Engineer: An isoleucine sits near several arginines on a helix of our target, a phage tail terminator-like protein from an unclassified Caulobacter. We start from a 71-residue minibinder.

Target: MSGTPEVAIMTALQAQLRTVDADMYDNRTARENVDFAAPAPTIAYQELTYAWATPGNVEKGASTFLQTGYLQILLRYPGGAGAGAALIRARAIRSAFRCPSSFTADGITTNISQTPQILAGYPDADGRYVVPVRVFFNAQLPN

Starting binder: DERRRLEDEFIELFDEFDDLIDSKGVDPNSPYAKAMRAIARQYEDYAESGGSIADLRELIAEIRRLRRQLQ

Predicted structure:
């Protein structure tokens, strides 16, 4: 395996996320530790973060371990325009990551471990309407 | 307000279509799942551009057609 196994998880999930809306993914997505300028207030964007759980060792001497966690997608939509567009996008993401499903990159299969969670929307400091979506995953990774 | 009513109708139909896809165990990359995503993008284009009621009616008709095909 030539890359870090965690990157394989990210590659698989983000390839699937791109299928929801390539333009949003390519042009309007803020990523951890990557320079990003929010677009005009009338233009929606999304922000990606990962939460990695402590690995579970289920077998003594195992050559692999189970990595769990979630991908959080913050859908940041224009304020004052109602909730509809953000919730439609949230539903499309949930459908793209329905449980059960799996996605493979670099020989690592990432499983969707539960129905993605759509959290309550709220206003951010810039007045946008934010809907968080959490995509829960696991993958068996080599030690 | 006809626009508002149609938007509420679209959102309800979209939720029902999502529920139908889920209940059928449709692969997340099947033609129906991809059609759902395309409709979501078209609705966003409508909402962002201040699109016409005619555009919204076309989206409603399309999602009803897809729902019928999948049932």
């Amino acid at each position: 395996m030539s890359g870090t196994p965690e990157v394989a998880i990210m590659t698989a999930l983000q390839a699937q996320l791109r299928t929801v809306d390539a333009d949003m993914y390519d042009n309007r997505t803020a990523r951890e530790n990557v320079d990003f300028a929010a677009p005009a207030p009338t233009i929606a964007y999304q922000e990606l973060t990962y939460a990695w759980a402590t690995p579970g060792n289920v077998e003594k001497g195992a050559s692999t371990f189970l990595q769990t966690g979630y991908l959080q997608i913050l859908l940041r939509y224009p304020g004052g325009a109602g909730a509809g567009a953000a919730l439609i996008r949230a539903r499309a993401i949930r459908s793209a990551f329905r449980c059960p499903s799996s996605f493979t990159a670099d020989g690592i299969t990432t499983n969707i471990s539960q129905t993605p969670q759509i959290l309550a929307g709220y206003p951010d400091a810039d007045g946008r309407y934010v809907v968080p979506v959490r995509v829960f995953f696991n993958a068996q990774l080599p030690n | 307000d006809e626009r508002r009513r149609l938007e509420d109708e679209f959102i309800e139909l979209f939720d029902e279509f999502d529920d139908l896809i889920d209940s059928k165990g449709v692969d997340p990359n099947s033609p129906y799942a991809k059609a759902m995503r395309a409709i979501a993008r078209q609705y966003e284009d409508y909402a962002e551009s201040g699109g016409s009621i005619a555009d919204l009616r076309e989206l409603i008709a399309e999602i009803r057609r897809l729902r019928r095909q999948l049932q």

Analyst: All the structures and binding outcomes here come from computation, not measurement.

Engineer: If Arg37Glu went into the binder, would the complex be more or less stable?

Analyst: Far less stable, by prediction. Arg37, on the binder's second helix, hydrogen-bonds to target Thr19 and lies against Val20 and Ala96. With glutamate, no reliable binding arrangement emerges. A shorter, negative side chain probably cannot replace that reach and hydrogen bonding.

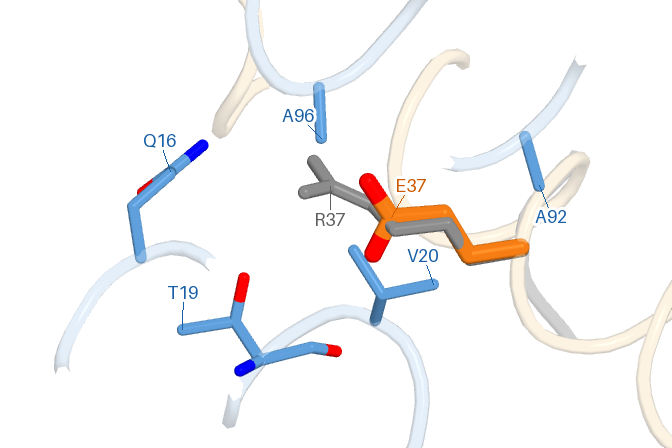
Arg37Glu near target Thr19, Val20 and Ala96, with the old side chain gray, the new one orange and target residues blue. These views use one predicted model apiece and draw its polar contacts as dashes; the text follows the consensus of the predictions, so the two can differ.

Engineer: What's the verdict on Phe14Met/Met36Tyr/Ala40Leu/Tyr43Thr?

Analyst: Unfavourable, with much weaker predicted binding and an uncertain placement. Binder Phe14 and Tyr43 both cover target Ile88, Met36 meets Ser95, and Ala40 grazes Ile88 and Ala92. Losing the rings may uncover Ile88, or leucine may crowd it, but these effects can't be separated.

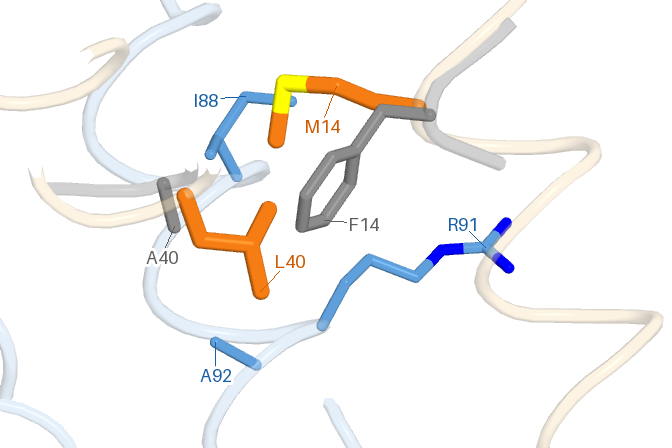
Phe14Met and Ala40Leu laid onto the earlier pose, near target Ile88, Arg91 and Ala92.

Engineer: Does Phe14Tyr/Asp18Ala/Asn29His/Glu44Asp bind more tightly or more loosely than the best design so far?

Analyst: Much more loosely, as modelled. Binder Tyr14 keeps the old ring's contacts, but Ala18 forfeits a salt bridge to target Arg94, and His29 loses the hydrogen bond to Gln16. The shorter Asp44 no longer pairs with target Arg28 and Arg89, yet stays near negative Asp21. These polar losses plausibly add up.

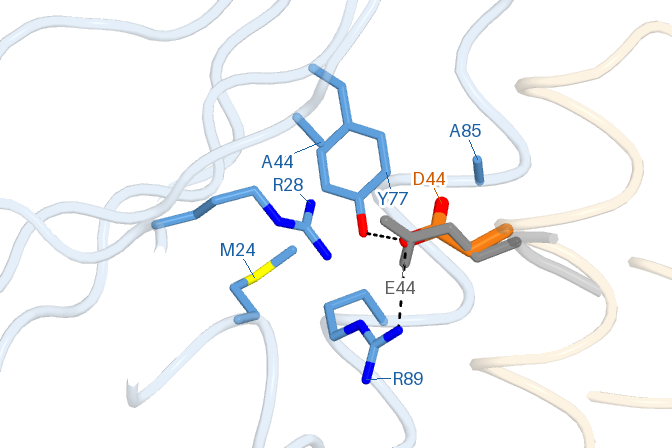
Glu44Asp near target Arg28, Tyr77 and Arg89.

Engineer: Would Asp15Glu make the complex more or less stable?

Analyst: More stable, in the prediction, so it is carried forward. On the binder's first helix, Glu15 still rests against target Arg91 but drops aspartate's salt bridge, while binder Asp18 gains contact with that arginine. The longer side chain may let the acids settle better around it, though the contacts don't fully explain the gain.

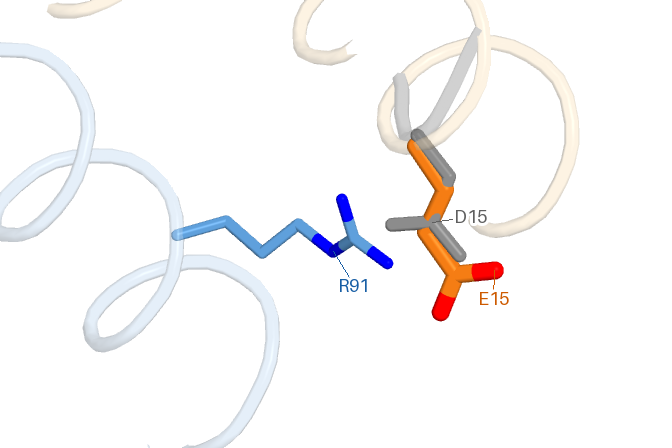
Asp15Glu beside target Arg91.

Engineer: What's the verdict on Glu15Ala/Met36Leu/Ala40Pro/Arg41Glu?

Analyst: Strongly unfavourable for predicted binding, with no dependable docking. Binder Glu15 and Met36 had flanked target Arg91, and Arg41 had hydrogen-bonded to Val20's backbone. Proline could distort the binder's second helix, and Glu41 could repel target Asp21.

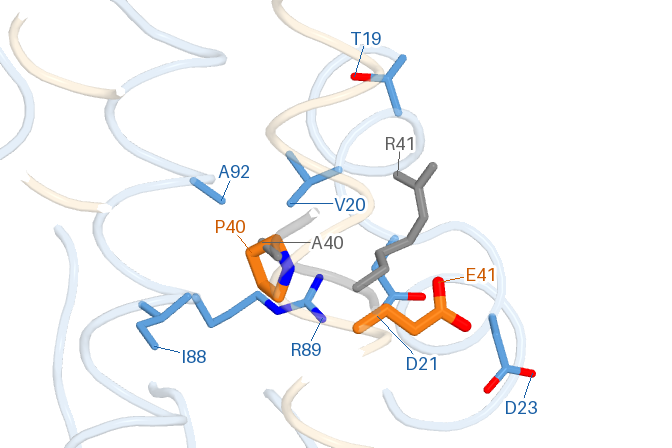
Arg41Glu and Ala40Pro near target Val20, Asp21 and Ala92.

Engineer: Does Ile11Ser bind more tightly or more loosely?

Analyst: More loosely, the model says. Binder Ile11 sits against target Gly84 and Ile88, whereas serine only brushes Ile88. Elsewhere, binder Glu15 gains a salt bridge and Glu44 loses one. A small polar group seems a poor cover for this hydrophobic spot.

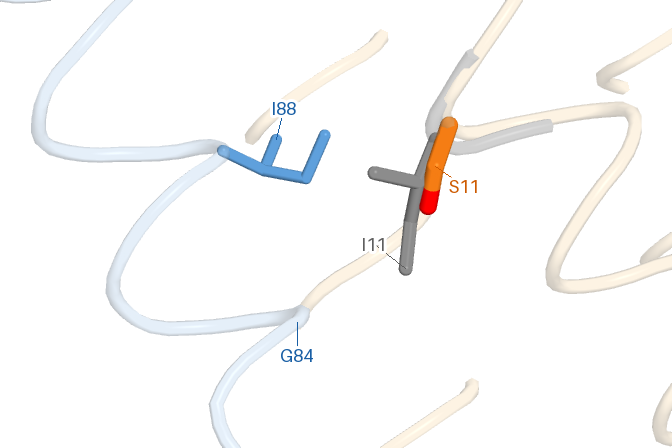
Ile11Ser near target Gly84 and Ile88.

Engineer: With Glu15Leu/Asp18Asn/Asp22Phe/Ala40Lys, is the complex more or less stable?

Analyst: Far less stable, computationally, and its geometry is unresolved. This strips acids from the binder face that meets target Arg91, Arg94 and Arg98, including Asp18, which bridges to Arg91 and Arg94. It also adds a positive lysine, so charge mismatch is a reasonable suspect.

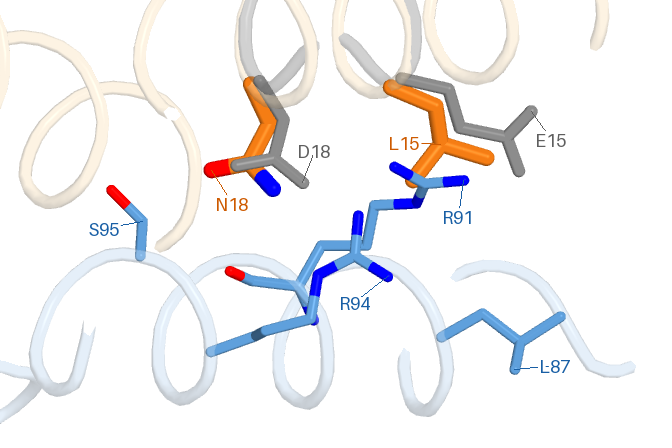
Asp18Asn and Glu15Leu laid onto the earlier pose, near target Arg91 and Arg94.

Engineer: And the verdict on Ile11Val/Phe14Ala/Glu44Leu/Gln69Glu?

Analyst: Unfavourable: predicted binding falls sharply, leaving no trustworthy pose. Binder Phe14 had spanned target Ile88 and Arg91, which alanine is probably too small to do. But Ile11 shrinks too, and Glu44 loses its charge, so blame is unassigned. Binder Gln69 had no lasting target contact.

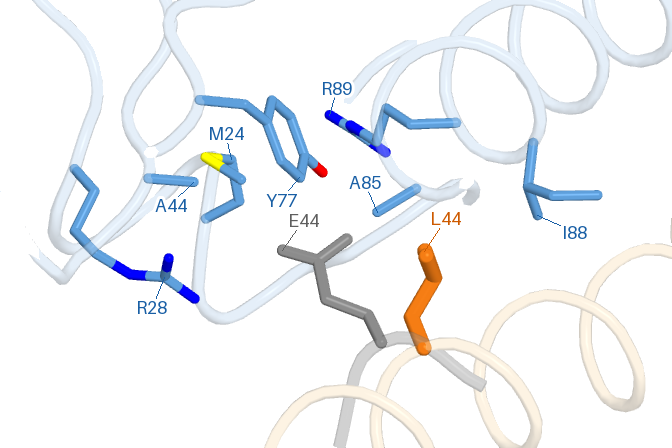
Glu44Leu near target Tyr77, Ile88 and Arg89.

Engineer: Is Met36Phe a tighter or looser binder?

Analyst: Neither; it is expected to bind about as well, and isn't kept. The ring retains methionine's contact with target Ser95 but not Arg91, while binder Arg37 picks up Ala92. That looks like an even trade.

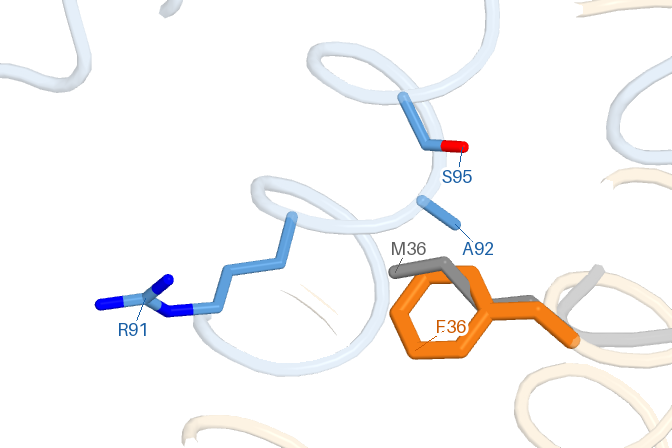
Met36Phe near target Arg91, Ala92 and Ser95.

Engineer: Would Val26Thr/Pro28Leu/Met36Arg/Glu44Pro leave the complex more or less stable?

Analyst: Much less stable, as predicted, with no clear docking. In the binder's loop, Val26's backbone had hydrogen-bonded to target Arg98, and Pro28 had nestled against Ala96 and Ser101. The loop may lose its shape, Arg36 may repel target Arg91, and Pro44 may kink the helix.

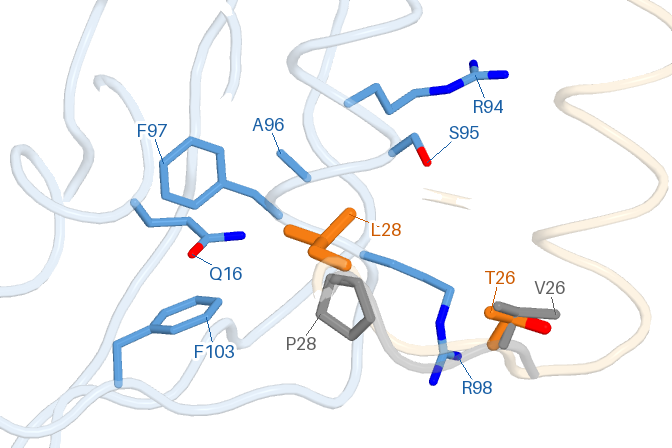
Pro28Leu and Val26Thr laid onto the earlier pose, near target Ala96, Arg98 and Phe103.

Engineer: What's the verdict on Phe10Asp?

Analyst: Very unfavourable in the model, which can no longer place the binder confidently. Phe10, on the first helix, leans on target Ile88. Aspartate puts a charge against that hydrocarbon and might also weaken the binder's own core.

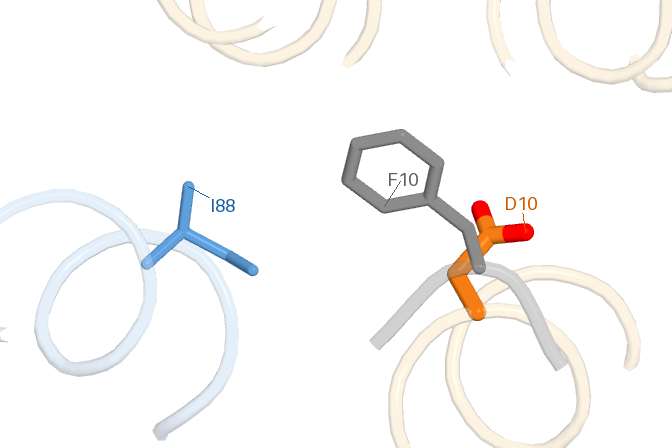
Phe10Asp laid onto the earlier pose, beside target Ile88.

Engineer: Does Phe10Leu/Ile11Ala/Gly25Ala/Glu44Asn bind more tightly or more loosely?

Analyst: Far more loosely, by prediction, without a convincing arrangement. Binder Phe10 and Ile11 both shrink beside target Ile88, and Asn44 cannot form glutamate's salt bridges. Alanine may also strain the loop where binder Gly25's backbone had bonded to target Arg98. Any of these could contribute.

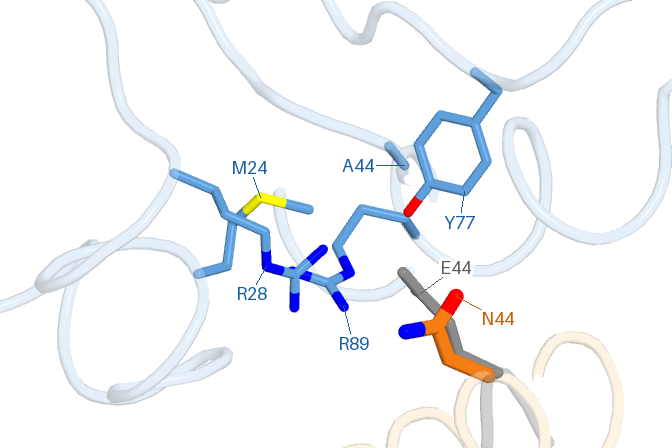
Glu44Asn laid onto the earlier pose, near target Arg28, Tyr77 and Arg89.

Engineer: If Leu13Val/Met36Phe/Arg41Leu/Glu44Leu went in, would the complex be more or less stable?

Analyst: More stable, as modelled, and all four mutations join Glu15 in the best design so far. Binder Leu44 gives up salt bridges and a hydrogen bond to target Tyr77, but lies against Ala85, Ile88 and Arg89 and removes a negative charge near Asp21. Leu41 keeps touching target Asp21 while losing the bond to Val20. Phe36 meets target Arg91 and Ser95, and Val13 makes no lasting contact. Binder Arg37 shifts from Val20 toward Ala92 and Ser95, and Phe10 leaves Ile88.

Better hydrophobic packing may outweigh the polar losses, but no single mutation earns the credit. Phe36 alone was neutral, and Leu44 also appeared in a variant that fared badly.

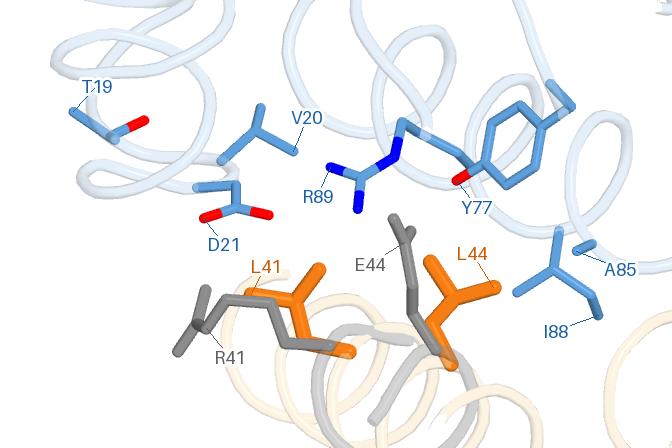
Glu44Leu and Arg41Leu near target Asp21, Ala85, Ile88 and Arg89.

Engineer: What's the verdict on Asp55Glu?

Analyst: Neutral. Predicted binding is essentially unchanged, so Asp55 stays. Neither acid engages the target from this spot on the binder's third helix.

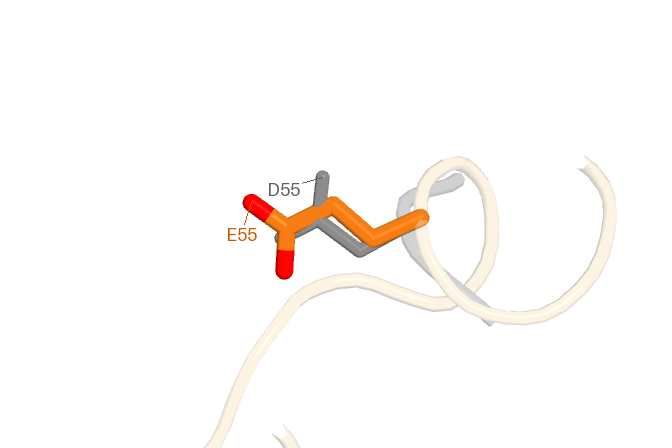
Asp55Glu, with no target residue close enough to draw.

Engineer: Does Asp8Ala bind more tightly or more loosely?

Analyst: Neither, in the model, and it isn't adopted. This first-helix position has no steady target contact before or after, so its charge appears dispensable.

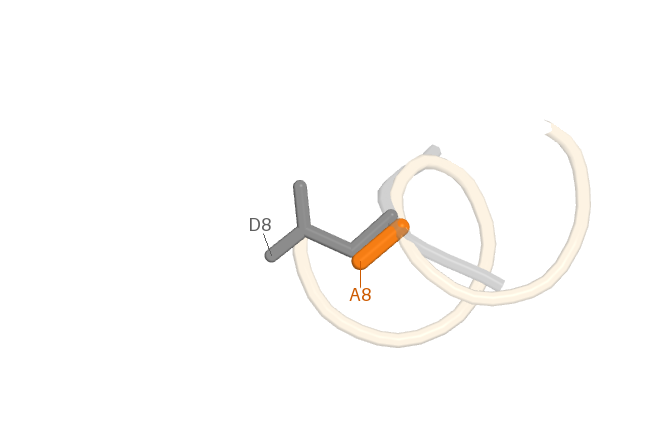
Asp8Ala, with no target residue near enough to show.

Engineer: Would Ile11Val make the complex more or less stable?

Analyst: About equally stable, by prediction, so Ile11 remains. Valine only skims target Ile88, as serine did, yet is tolerated. Staying hydrophobic may be what counts, although serine was tried in an earlier design.

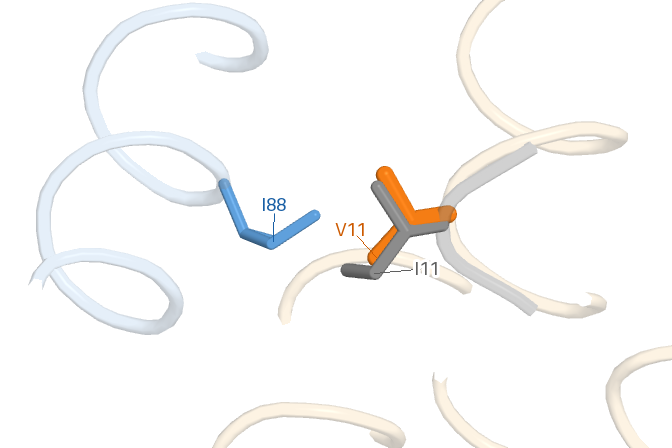
Ile11Val beside target Ile88.

Engineer: The verdict on Asp18Asn/Ala40Met/Leu41Phe/Leu44Ala?

Analyst: Unfavourable, with far weaker computed binding and no credible placement. Binder Asn18 lacks the charge that paired with target Arg91 and Arg94, and Ala44 is probably too short to cover Ile88. Met40 and Phe41 add bulk near target Ala92 and Asp21, where it may not fit.

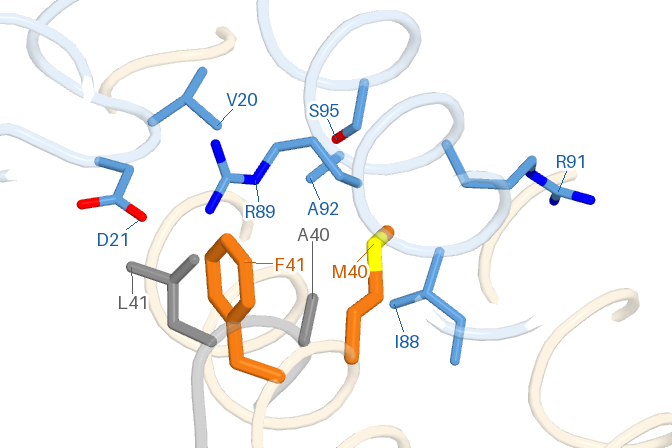
Leu41Phe and Ala40Met near target Asp21, Ile88 and Ala92.

Engineer: Does Phe14Leu/Glu15Gln/Asp18Gln/Ala33Leu bind more tightly or more loosely?

Analyst: Much more loosely, the prediction says. Binder Leu14 keeps target Ile88 but loses Arg91, as Phe36 also does. Gln15 hydrogen-bonds to Arg91, but Gln18 makes only glancing contact where aspartate had salt bridges, and Leu33 merely grazes target Ser95 and Arg98. Neutral amides seem poor substitutes for acids here, though the smaller Leu14 may share the blame.

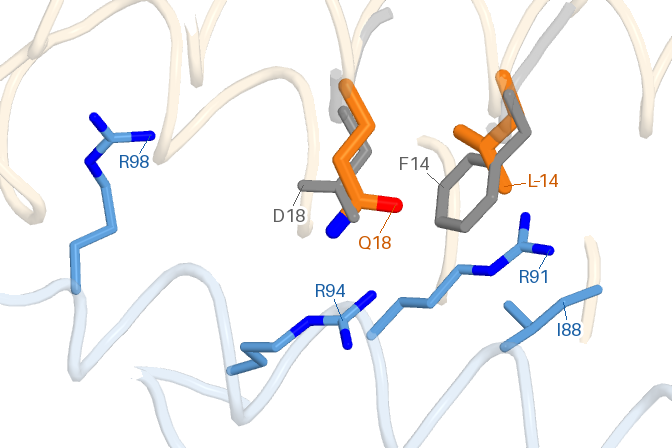
Asp18Gln and Phe14Leu near target Ile88, Arg91 and Arg94.

Engineer: Which design comes out best overall?

Analyst: The one carrying Leu13Val/Asp15Glu/Met36Phe/Arg41Leu/Glu44Leu. It is predicted to bind far better than the start, with a confidently modelled interface.

Final binder: DERRRLEDEFIEVFEEFDDLIDSKGVDPNSPYAKAFRAIALQYLDYAESGGSIADLRELIAEIRRLRRQLQ

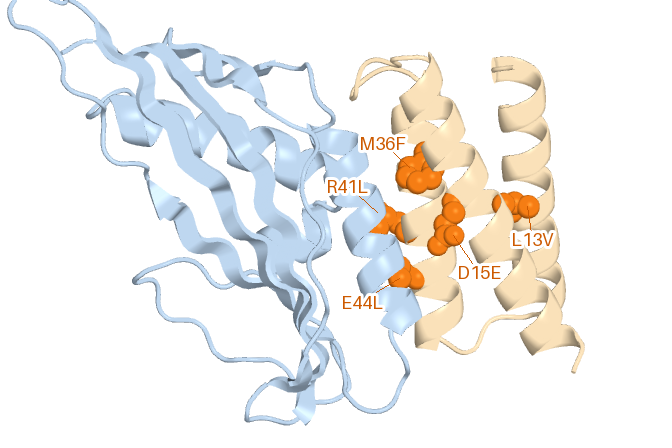
The final complex, with the target pale blue, the binder pale orange and side chains that differ from the start as orange spheres.

Engineer: So what does this target want from a binder?

Analyst: The predictions favor hydrophobic cover for target Ile88, from binder Phe14, Tyr43, Leu44 and isoleucine or valine at 11, with Phe10 retained. They favor acids at binder positions 15, 18 and 22, facing target Arg91, Arg94 and Arg98. They also favor keeping binder Arg37 and methionine or phenylalanine at 36 against target Ser95. The best design has Leu41 by target Asp21, and loop residues Pro28 by Ala96 and Asn29 by Gln16.

The clearest things to avoid are glutamate at binder position 37, aspartate at 10 and serine at 11. Replacing Phe14, neutralizing Asp18, enlarging Ala40 or putting proline in the second helix also accompanied large predicted losses, but only alongside other mutations, so those warnings are less certain.